# Editing a nanobody against a V-type proton ATPase subunit

The target is a subunit, or possibly one domain of a subunit, of the eukaryotic V-type ATPase, the pump that acidifies compartments inside cells.

Target sequence: MNVEIIRNTLYRSYLEDFYKFCKRLGGKTAEVMSEILAFEADRRAIIITINSFDTELSKDDRAKLYPRCGKLYPEGLVGLSKADDYDQVKQVCEYYSDYRALFEGSGLQPGEKALEDKFLEYEVKLNVLSFLHQFHFGVFYAFIKLKEQEMRNIIWIAECISQRHRAKIDNYIPIL

The binder is a nanobody of 112 residues. Both chains are numbered sequentially, so its positions do not follow a standard antibody scheme.

Starting nanobody: EVQLVESGGGLVQAGGSLRLSCVASGIIIKNYKMAWYRQPPGNERDWVATIEGDKTMYADSVKGRFTVSRDNAKNTLYLQMNSLEPEDTATYYCWDHKDDIWGQGTLVTVSS

Co-folded model of the target and the binder:
């Protein structure tokens, strides 16, 4: 068993347990956190599937790595487990209105955002929206996630300066 | 409190039909993603069908033979199973996605 399989299995367990814990808390915390964590679960499943296409990972073993607490569970995850290429992943996600727009464009054409950037933007929106509600613990998780994106933005800007690619500096993901 | 109660299971000959029911209380199933699963003897639960709003989806093994539906007035989820095969022998469960609540299951046995 390689390190990547172990890492993915631990992360799946973390997400599923954390999702269940937040649901047990109930109230606004459960409402806010279930939306945030469901997207993280589905993003994880989509990325695992896309990254598996050029690997030795079987479709059955791929499916075992999927977190089962998102909107894709169970039928969308069955579709992902059978997918052979990016277009088939896109077809699965087209049935989910929240996810359809994330797959518009390939990221290979000038001016198109990569799929990963679209995921990060969507995640930022969910975490920012958590601050529209009062009296819930989800704001603490959302704050941490937004600080993580701020760090990614800072690293990106530093890389652009280091490589003298000033035209790309504005490709960071705004958090405000 | 959410409760799901399955019924309609039984013994049927291959090629026959059964209709399973899942009566829900504590939720309005019209607004919920609901699913059917089955657990063959000695195996793990397998997804069978999902209904959410007007959208239905089916596992490949049952597509064309099984139909999931609901009666909103009775708050009841249905699984119409046609052209049954011995491989369809399992305990069938209904499932509420939002609350992660399962029914107690109803046994379907398909004899050859």
């Amino acid at each position: 068993m390689n390190v990547e399989i172990i890492r993915n299995t631990l992360y799946r367990s973390y997400l599923e347990d954390f999702y269940k814990f937040c649901k047990r808390l109930g109230g606004k915390t459960a409402e806010v956190m279930s939306e945030i964590l469901a997207f993280e679960a589905d993003r994880r499943a989509i990325i695992i599937t896309i990254n598996s296409f050029d690997t030795e990972l079987s479709k059955d073993d791929r499916a075992k790595l999927y977190p089962r607490c998102g909107k894709l569970y169970p039928e969308g995850l069955v579709g992902l487990s059978k997918a052979d290429d990016y277009d088939q992943v896109k077809q699965v996600c087209e049935y989910y209105s929240d996810y359809r727009a994330l797959f518009e464009g390939s990221g290979l054409q000038p001016g198109e955002k990569a799929l990963e950037d679209k995921f990060l933007e969507y995640e930022v929106k969910l975490n920012v929206l958590s601050f529209l509600h009062q009296f819930h613990f989800g704001v603490f998780y959302a704050f941490i996630k937004l600080k993580e994106q701020e760090m990614r933005n800072i690293i990106w800007i530093a890389e652009c300066i280091s490589q003298r690619h000033r035209a790309k500096i504005d490709n960071y993901i705004p958090i405000l | 409190e959410v409760q799901l109660v399955e019924s309609g299971g039984g013994l049927v000959q291959a090629g026959g039909s059964l209709r399973l029911s899942c009566v829900a209380s504590g939720i309005i199933i019209k607004n919920y993603k609901m699913a059917w699963y089955r657990q063959p003897p000695g195996n793990e639960r397998d997804w069978v069908a999902t209904i959410e709003g007007d959208k239905t989806m089916y596992a490949d093994s049952v597509k064309g033979r099984f139909t999931v539906s609901r009666d909103n007035a009775k708050n009841t989820l249905y699984l119409q199973m046609n052209s049954l095969e011995p491989e369809d022998t399992a305990t069938y469960y209904c499932w509420d996605h939002k609350d992660d609540i399962w029914g107690q299951g109803t046994l379907v046995t398909v004899s050859s």

The site on the target combines loop residues (Arg68 through Tyr73, and Tyr96) with helical ones (Tyr19, Lys23, Pro74, Glu75, Val78, Lys82 and Tyr95). Every structure and every statement about binding here comes from computation, not experiment. Each step edits the running best and is compared with it.

## Step 1: Ile28 to Thr and His97 to Arg

Q: The binder's Ile28, in CDR1, has no steady contact with the target. Its His97, in CDR3, hydrogen bonds to the backbone of target Gly70 and Tyr73 and rests against Tyr73. What happens with Ile28 to Thr and His97 to Arg together?

A: Predicted affinity increases, and this design becomes the running best. Thr28 stays out of contact, while Arg97 lies against target Cys69 and hydrogen bonds to its backbone. Arginine's reach and hydrogen bond donors plausibly suit this loop, though the step cannot separate the two edits.

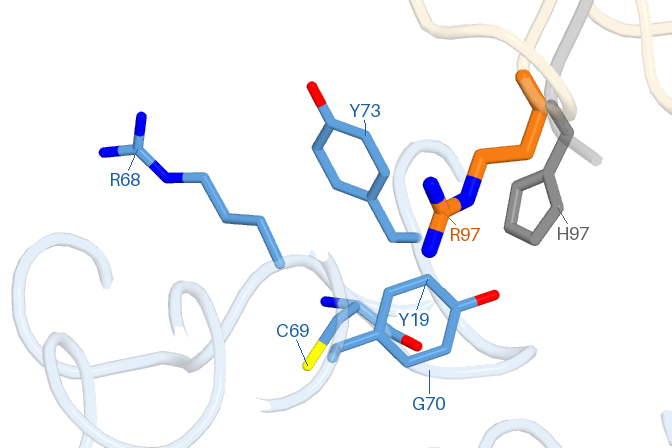
His97 to Arg near target Tyr19, Arg68, Cys69, Gly70 and Tyr73, with the old side chain gray, the new one orange and the target's residues blue. Dashes in these pictures mark polar contacts in a single prediction; the text counts only contacts that most of the models share.

## Step 2: Tyr32 to Arg

Q: The binder's Tyr32, in CDR1, makes no lasting contact with the target. Does Tyr32 to Arg matter?

A: Predicted binding is stronger, so Arg32 joins Thr28 and Arg97 in the running best. The arginine makes no lasting contact either, which leaves the gain unexplained.

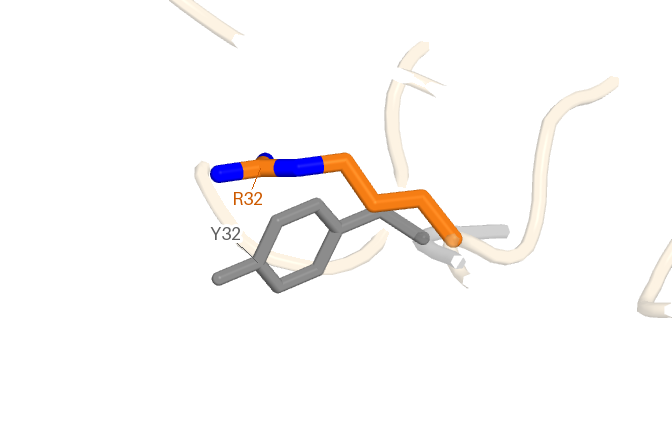
Tyr32 to Arg, with no target residue close enough to be drawn.

## Step 3: Lys33 to Arg and Thr56 to His

Q: The binder's Lys33, in CDR1, hydrogen bonds to the backbone of target Lys71 and Tyr73 and forms a salt bridge with Glu75. Its Thr56, in CDR2, only grazes target Tyr95. What follows from Lys33 to Arg with Thr56 to His?

A: The design is far less likely to bind, by the model, and both edits are dropped. No reliable placement on the target emerges. Arginine keeps the charge, but its broad, flat tip may not fit where lysine's compact tip does. His56 could also be responsible.

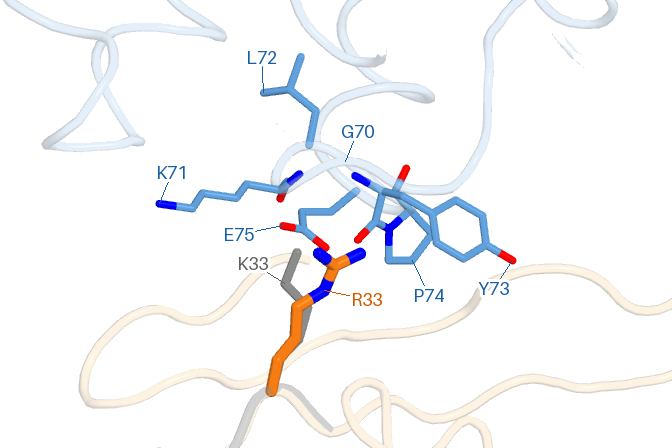
Lys33 to Arg, laid onto the earlier design's pose, beside target Gly70 through Glu75.

## Step 4: Lys55 to Phe and Lys98 to Tyr

Q: The binder's Lys55, in CDR2, lies against target Tyr95 and hydrogen bonds to its backbone, close to the like charge of target Arg100. Its Lys98, in CDR3, makes a backbone hydrogen bond to target Lys23. How do Lys55 to Phe and Lys98 to Tyr fare?

A: Predicted affinity is about the same, and the running best keeps both lysines. Phe55 gives up the hydrogen bond but sits against target Glu75 and Tyr95, so nonpolar contact may make up the difference. Tyr98 keeps the bond to Lys23, as a main-chain interaction allows.

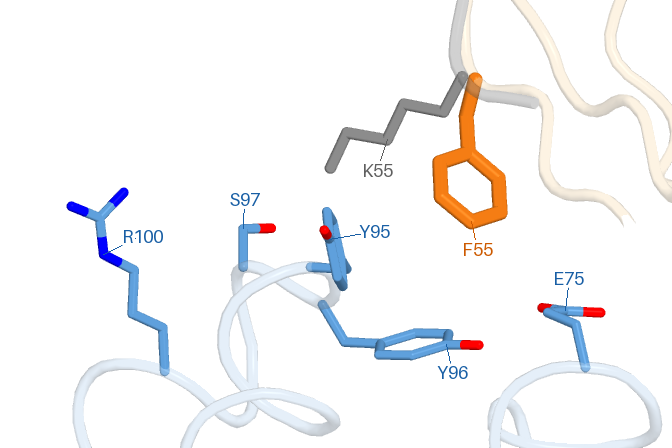
Lys55 to Phe, with target Glu75, Tyr95, Tyr96, Ser97 and Arg100.

## Step 5: Lys33 to Leu

Q: The binder's Lys33 ties the backbone of the target loop to Glu75 through its charged tip. What does Lys33 to Leu do?

A: Predicted binding is much weaker, and Lys33 stays. The model cannot settle on a bound arrangement. Leucine's side chain can form neither hydrogen bonds nor a salt bridge, so it probably leaves this polar spot unsatisfied.

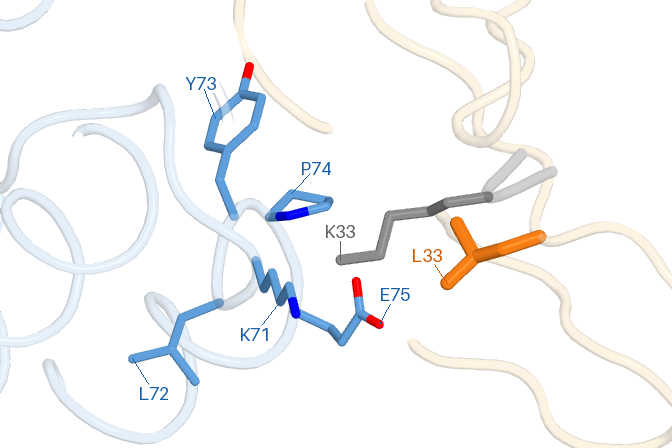
Lys33 to Leu, with target Lys71, Leu72, Tyr73, Pro74 and Glu75.

## Step 6: Lys98 to Trp

Q: The binder's Lys98 meets target Lys23 only through a backbone hydrogen bond. What comes of Lys98 to Trp?

A: Predicted affinity hardly moves, and the edit is not kept. Trp98 preserves the bond and also leans on target Lys23 and Ser34. The added contact brings no clear benefit, suggesting that this side chain matters little.

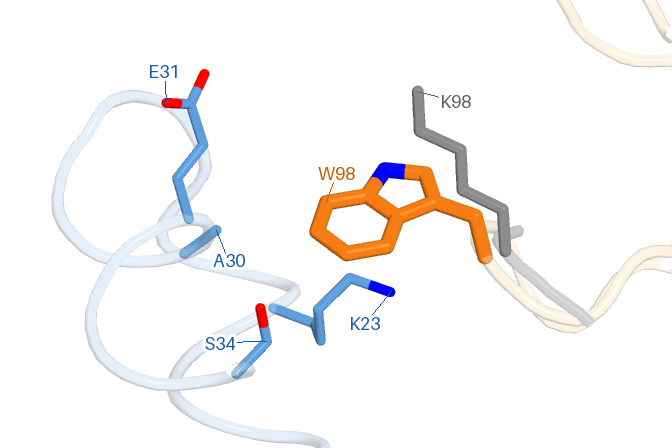
Lys98 to Trp, with target Lys23, Ala30, Glu31 and Ser34.

## Step 7: Lys55 to Glu

Q: The binder's Lys55 touches and hydrogen bonds to target Tyr95, with the positive target Arg100 nearby. What is the effect of reversing its charge with Lys55 to Glu?

A: Predicted affinity decreases sharply, so the running best stands. Glu55 makes no steady contact with Arg100 or any other target residue. Elsewhere, the binder's Arg97 gains a hydrogen bond to the backbone of target Gly70 but loses a contact it has with Tyr73 in the running best. Staying against Tyr95 seems to matter more than complementing the nearby charge.

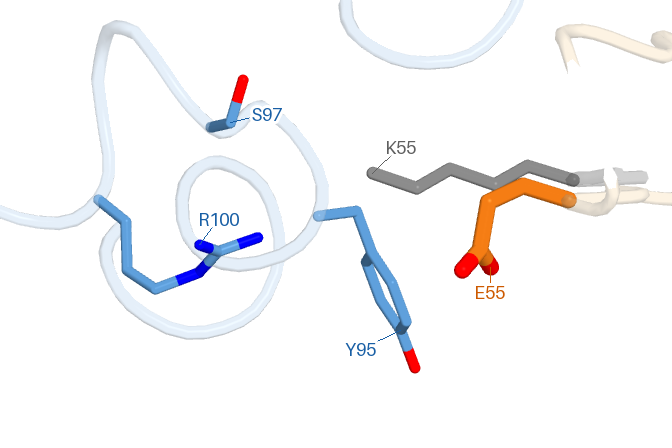
Lys55 to Glu, with target Tyr95, Ser97 and Arg100.

## Step 8: Thr50 to Lys

Q: The binder's Thr50, in CDR2, sits against target Glu75 and hydrogen bonds to it. How does Thr50 to Lys turn out?

A: By the model, the design is much less likely to bind, and Thr50 is retained. No convincing complex is predicted. Although lysine could pair with a glutamate, Glu75 already has the binder's Lys33 as a partner. A long, positive side chain may crowd that pair while removing threonine's close-fitting hydroxyl.

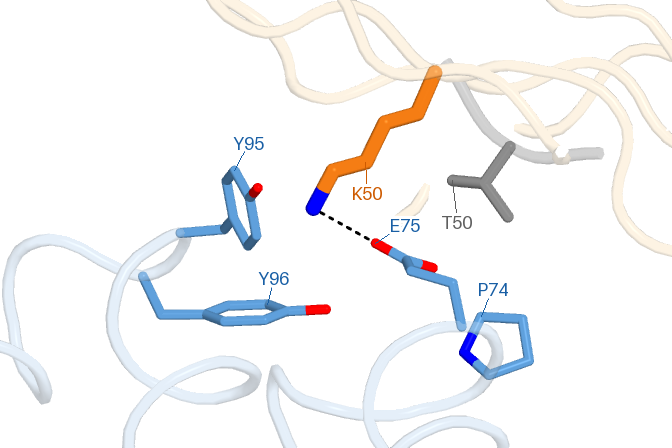
Thr50 to Lys, with target Pro74, Glu75, Tyr95 and Tyr96.

## Step 9: Lys55 to Ser

Q: The binder's Lys55 stretches along target Tyr95 and bonds to its backbone, near target Arg100. What happens with the small, neutral side chain of Lys55 to Ser?

A: Predicted affinity is far lower, and the edit is discarded. Ser55 has no lasting contact with the target. Together with the glutamate and phenylalanine variants, this suggests that the position needs enough nonpolar bulk to lie against Tyr95.

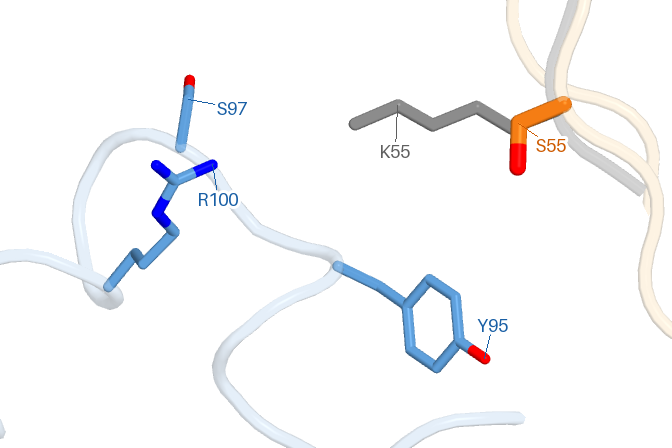
Lys55 to Ser, with target Tyr95, Ser97 and Arg100.

## Step 10: Lys33 to Asn

Q: The binder's Lys33 donates hydrogen bonds to the backbone of target Lys71 and Tyr73 and pairs with Glu75. What is the result of Lys33 to Asn?

A: The model predicts much weaker binding and finds no dependable docked position, so Lys33 remains. Asparagine can donate hydrogen bonds, but it is short and uncharged. The variants tried here suggest that the spot needs lysine's combination of reach, charge and a compact tip.

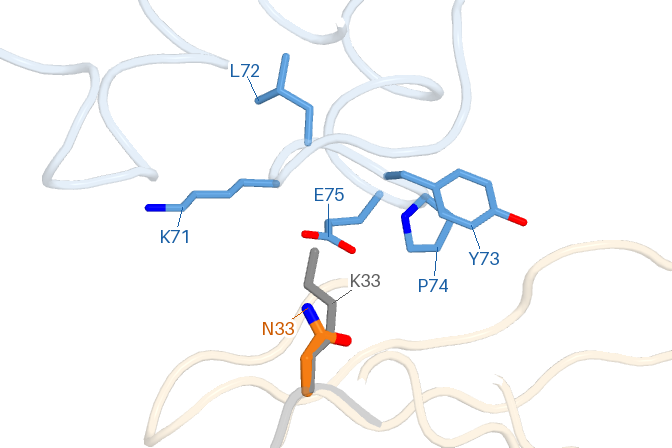
Lys33 to Asn, laid onto the earlier design's pose, beside target Lys71 through Glu75.

## Step 11: Arg97 to Gly

Q: In the running best, the binder's Arg97 hydrogen bonds to the backbone of target Cys69 and rests against Cys69 and Tyr73. What does removing the side chain with Arg97 to Gly do?

A: Predicted affinity decreases, and Arg97 is kept. Gly97 makes no steady contact, so the lost grip on the target loop is the likely cause. Glycine may also make CDR3 more flexible.

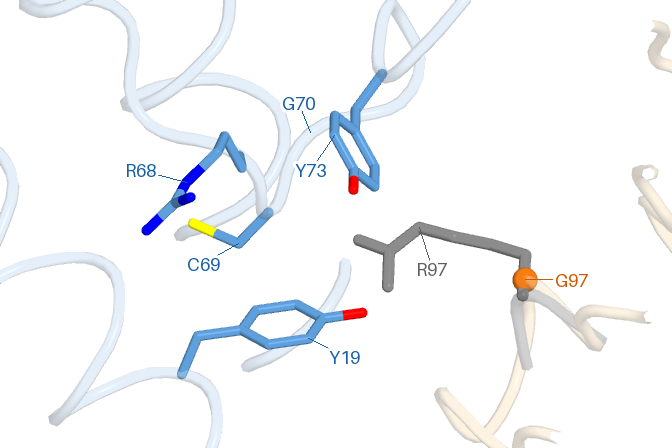
Arg97 to Gly, with target Tyr19, Arg68, Cys69, Gly70 and Tyr73.

## Step 12: Arg97 to Trp and Lys98 to Tyr

Q: The binder's Arg97 engages target Cys69 and Tyr73, and its Lys98 has the backbone bond to target Lys23. How does CDR3 fare with Arg97 to Trp and Lys98 to Tyr?

A: Predicted binding is weaker, and neither edit is carried forward. Trp97 hydrogen bonds to the backbone of target Gly70 and touches Gly70, Lys71 and Tyr73, but not Cys69. Tyr98 keeps the bond to Lys23 and also rests against it. Earlier designs tolerate aromatic residues at position 98, so losing arginine is the likelier cause, though it is not isolated here.

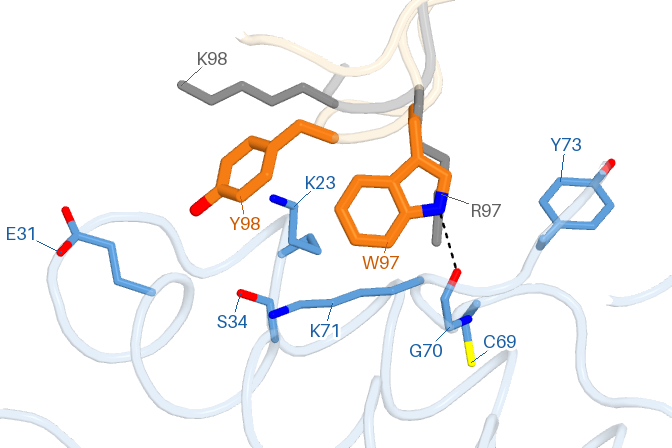
Arg97 to Trp and Lys98 to Tyr, with target Lys23, Glu31, Ser34, Cys69, Gly70, Lys71 and Tyr73.

## Step 13: Arg97 to Phe

Q: The binder's Arg97 offers both a hydrogen bond to target Cys69 and close contact with Cys69 and Tyr73. What about Arg97 to Phe on its own?

A: This variant is less likely to bind, by the model, and Arg97 stays. Phe97 touches only target Tyr73. Glycine, tryptophan and phenylalanine all miss Cys69, which points to that contact as arginine's advantage.

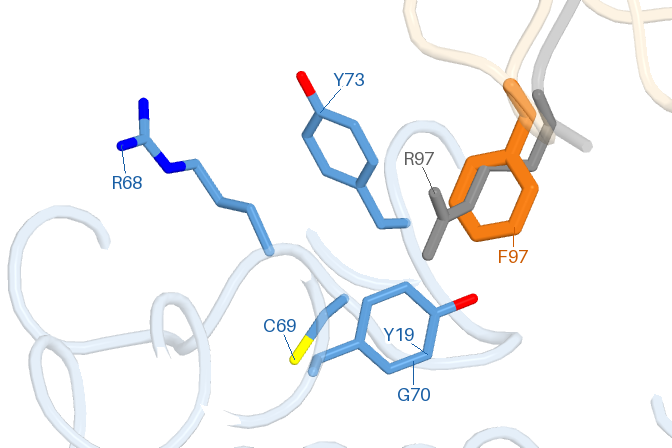
Arg97 to Phe, with target Tyr19, Arg68, Cys69, Gly70 and Tyr73.

## Step 14: Thr50 to Ala and Lys55 to Glu

Q: The binder's Thr50 touches and hydrogen bonds to target Glu75, while its Lys55 does the same with target Tyr95. What do Thr50 to Ala and Lys55 to Glu do together?

A: Predicted affinity is much lower, leaving the running best unchanged. The model gives no trustworthy complex. Alanine lacks the hydroxyl that bonds to Glu75, but Glu55 alone already causes a large predicted loss, so alanine's share is unknown.

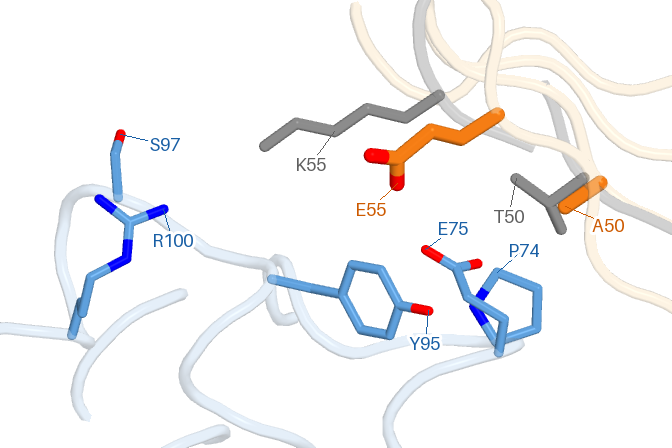
Thr50 to Ala and Lys55 to Glu, with target Pro74, Glu75, Tyr95, Ser97 and Arg100.

## Step 15: Met57 to Phe

Q: The binder's Met57, in CDR2, lies against target Glu75 and Tyr95. What changes with Met57 to Phe?

A: Predicted affinity is higher, and this becomes the running best. Phe57 touches the same residues. A broad, rigid ring probably fits against Tyr95 and the nonpolar stem of Glu75 better than flexible methionine does.

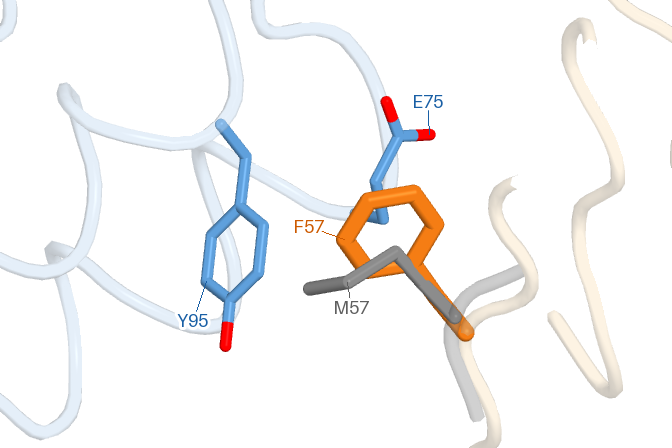
Met57 to Phe, with target Glu75 and Tyr95.

## Step 16: Lys55 to Ile

Q: With Phe57 in place, the binder's Lys55 only brushes target Tyr95. How does Lys55 to Ile compare?

A: Predicted binding is essentially unchanged, and Lys55 is retained. Ile55 is also only just in touch with Tyr95. Its nonpolar bulk may be enough, or the position may matter less now that Phe57 is present.

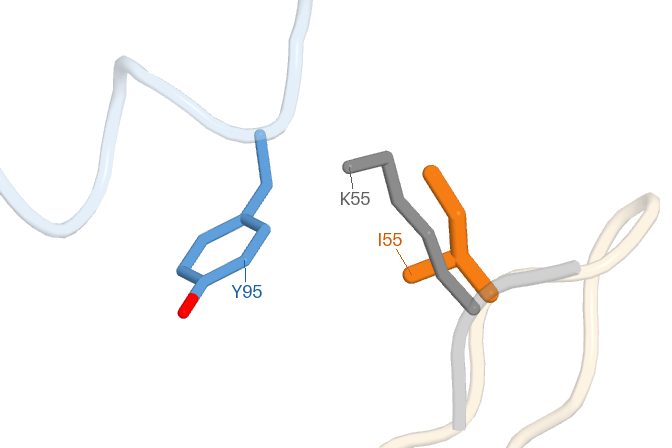
Lys55 to Ile, with target Tyr95.

## Step 17: Phe57 to Asn

Q: The binder's Phe57 sets its ring against target Glu75 and Tyr95. What follows from Phe57 to Asn?

A: Predicted affinity is lower, so Phe57 stays. Asn57 still touches both residues and adds a hydrogen bond to target Tyr95, while the binder's Trp95 loses contact with target Pro74. The new bond apparently does not repay the loss of a large nonpolar surface.

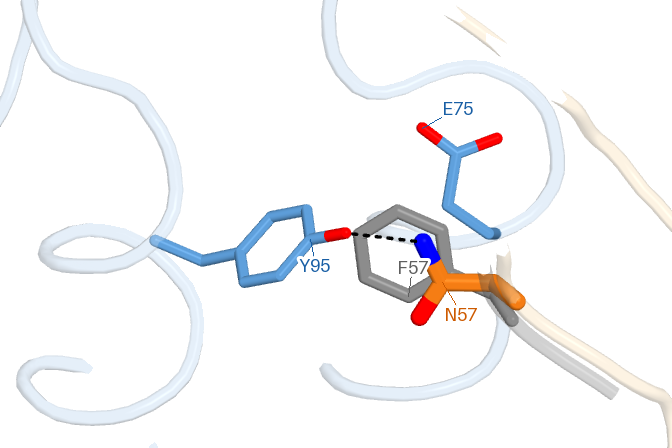
Phe57 to Asn, with target Glu75 and Tyr95.

## The best design

The overall best comes from step 15 and carries Ile28 to Thr, Tyr32 to Arg, Met57 to Phe and His97 to Arg. Its predicted binding is much stronger than the starting nanobody's, and the model is confident of its interface.

Final nanobody: EVQLVESGGGLVQAGGSLRLSCVASGITIKNRKMAWYRQPPGNERDWVATIEGDKTFYADSVKGRFTVSRDNAKNTLYLQMNSLEPEDTATYYCWDRKDDIWGQGTLVTVSS

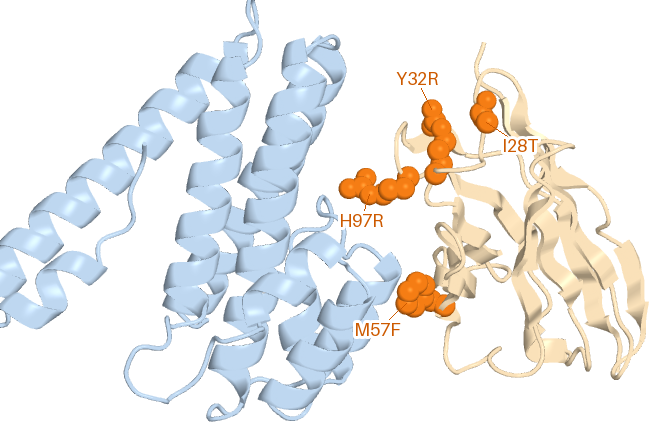
The whole final complex, with the target pale blue, the binder pale orange and the side chains that differ from the start as orange spheres.

## What this target wants from a binder

The predictions favor an interface built around target Glu75 and the loop before it. Binder position 33 is best left as lysine, bonding to the loop backbone and pairing with Glu75, with a small threonine at 50 also bonding to Glu75. Arginine is favored at 97, where it reaches the backbone of target Cys69 and Gly70 and rests against Tyr73. Phenylalanine is favored at 57, against target Glu75 and Tyr95.

Binder position 55 appears to accept lysine or a bulky nonpolar residue, and 98 tolerates large aromatics because its bond uses the backbone. Arg32 helps in the model for no visible reason, and Thr28 is never tested alone. Also untested are the binder's Trp47 against target Pro74, Glu75 and Val78, its Trp95 against Tyr73 and Pro74, and its Asp60 salt bridge with Lys82.

The predictions argue against replacing the binder's Lys33, putting lysine at 50, using serine or glutamate at 55, shrinking 57 to asparagine, or trading Arg97 for glycine or an aromatic ring.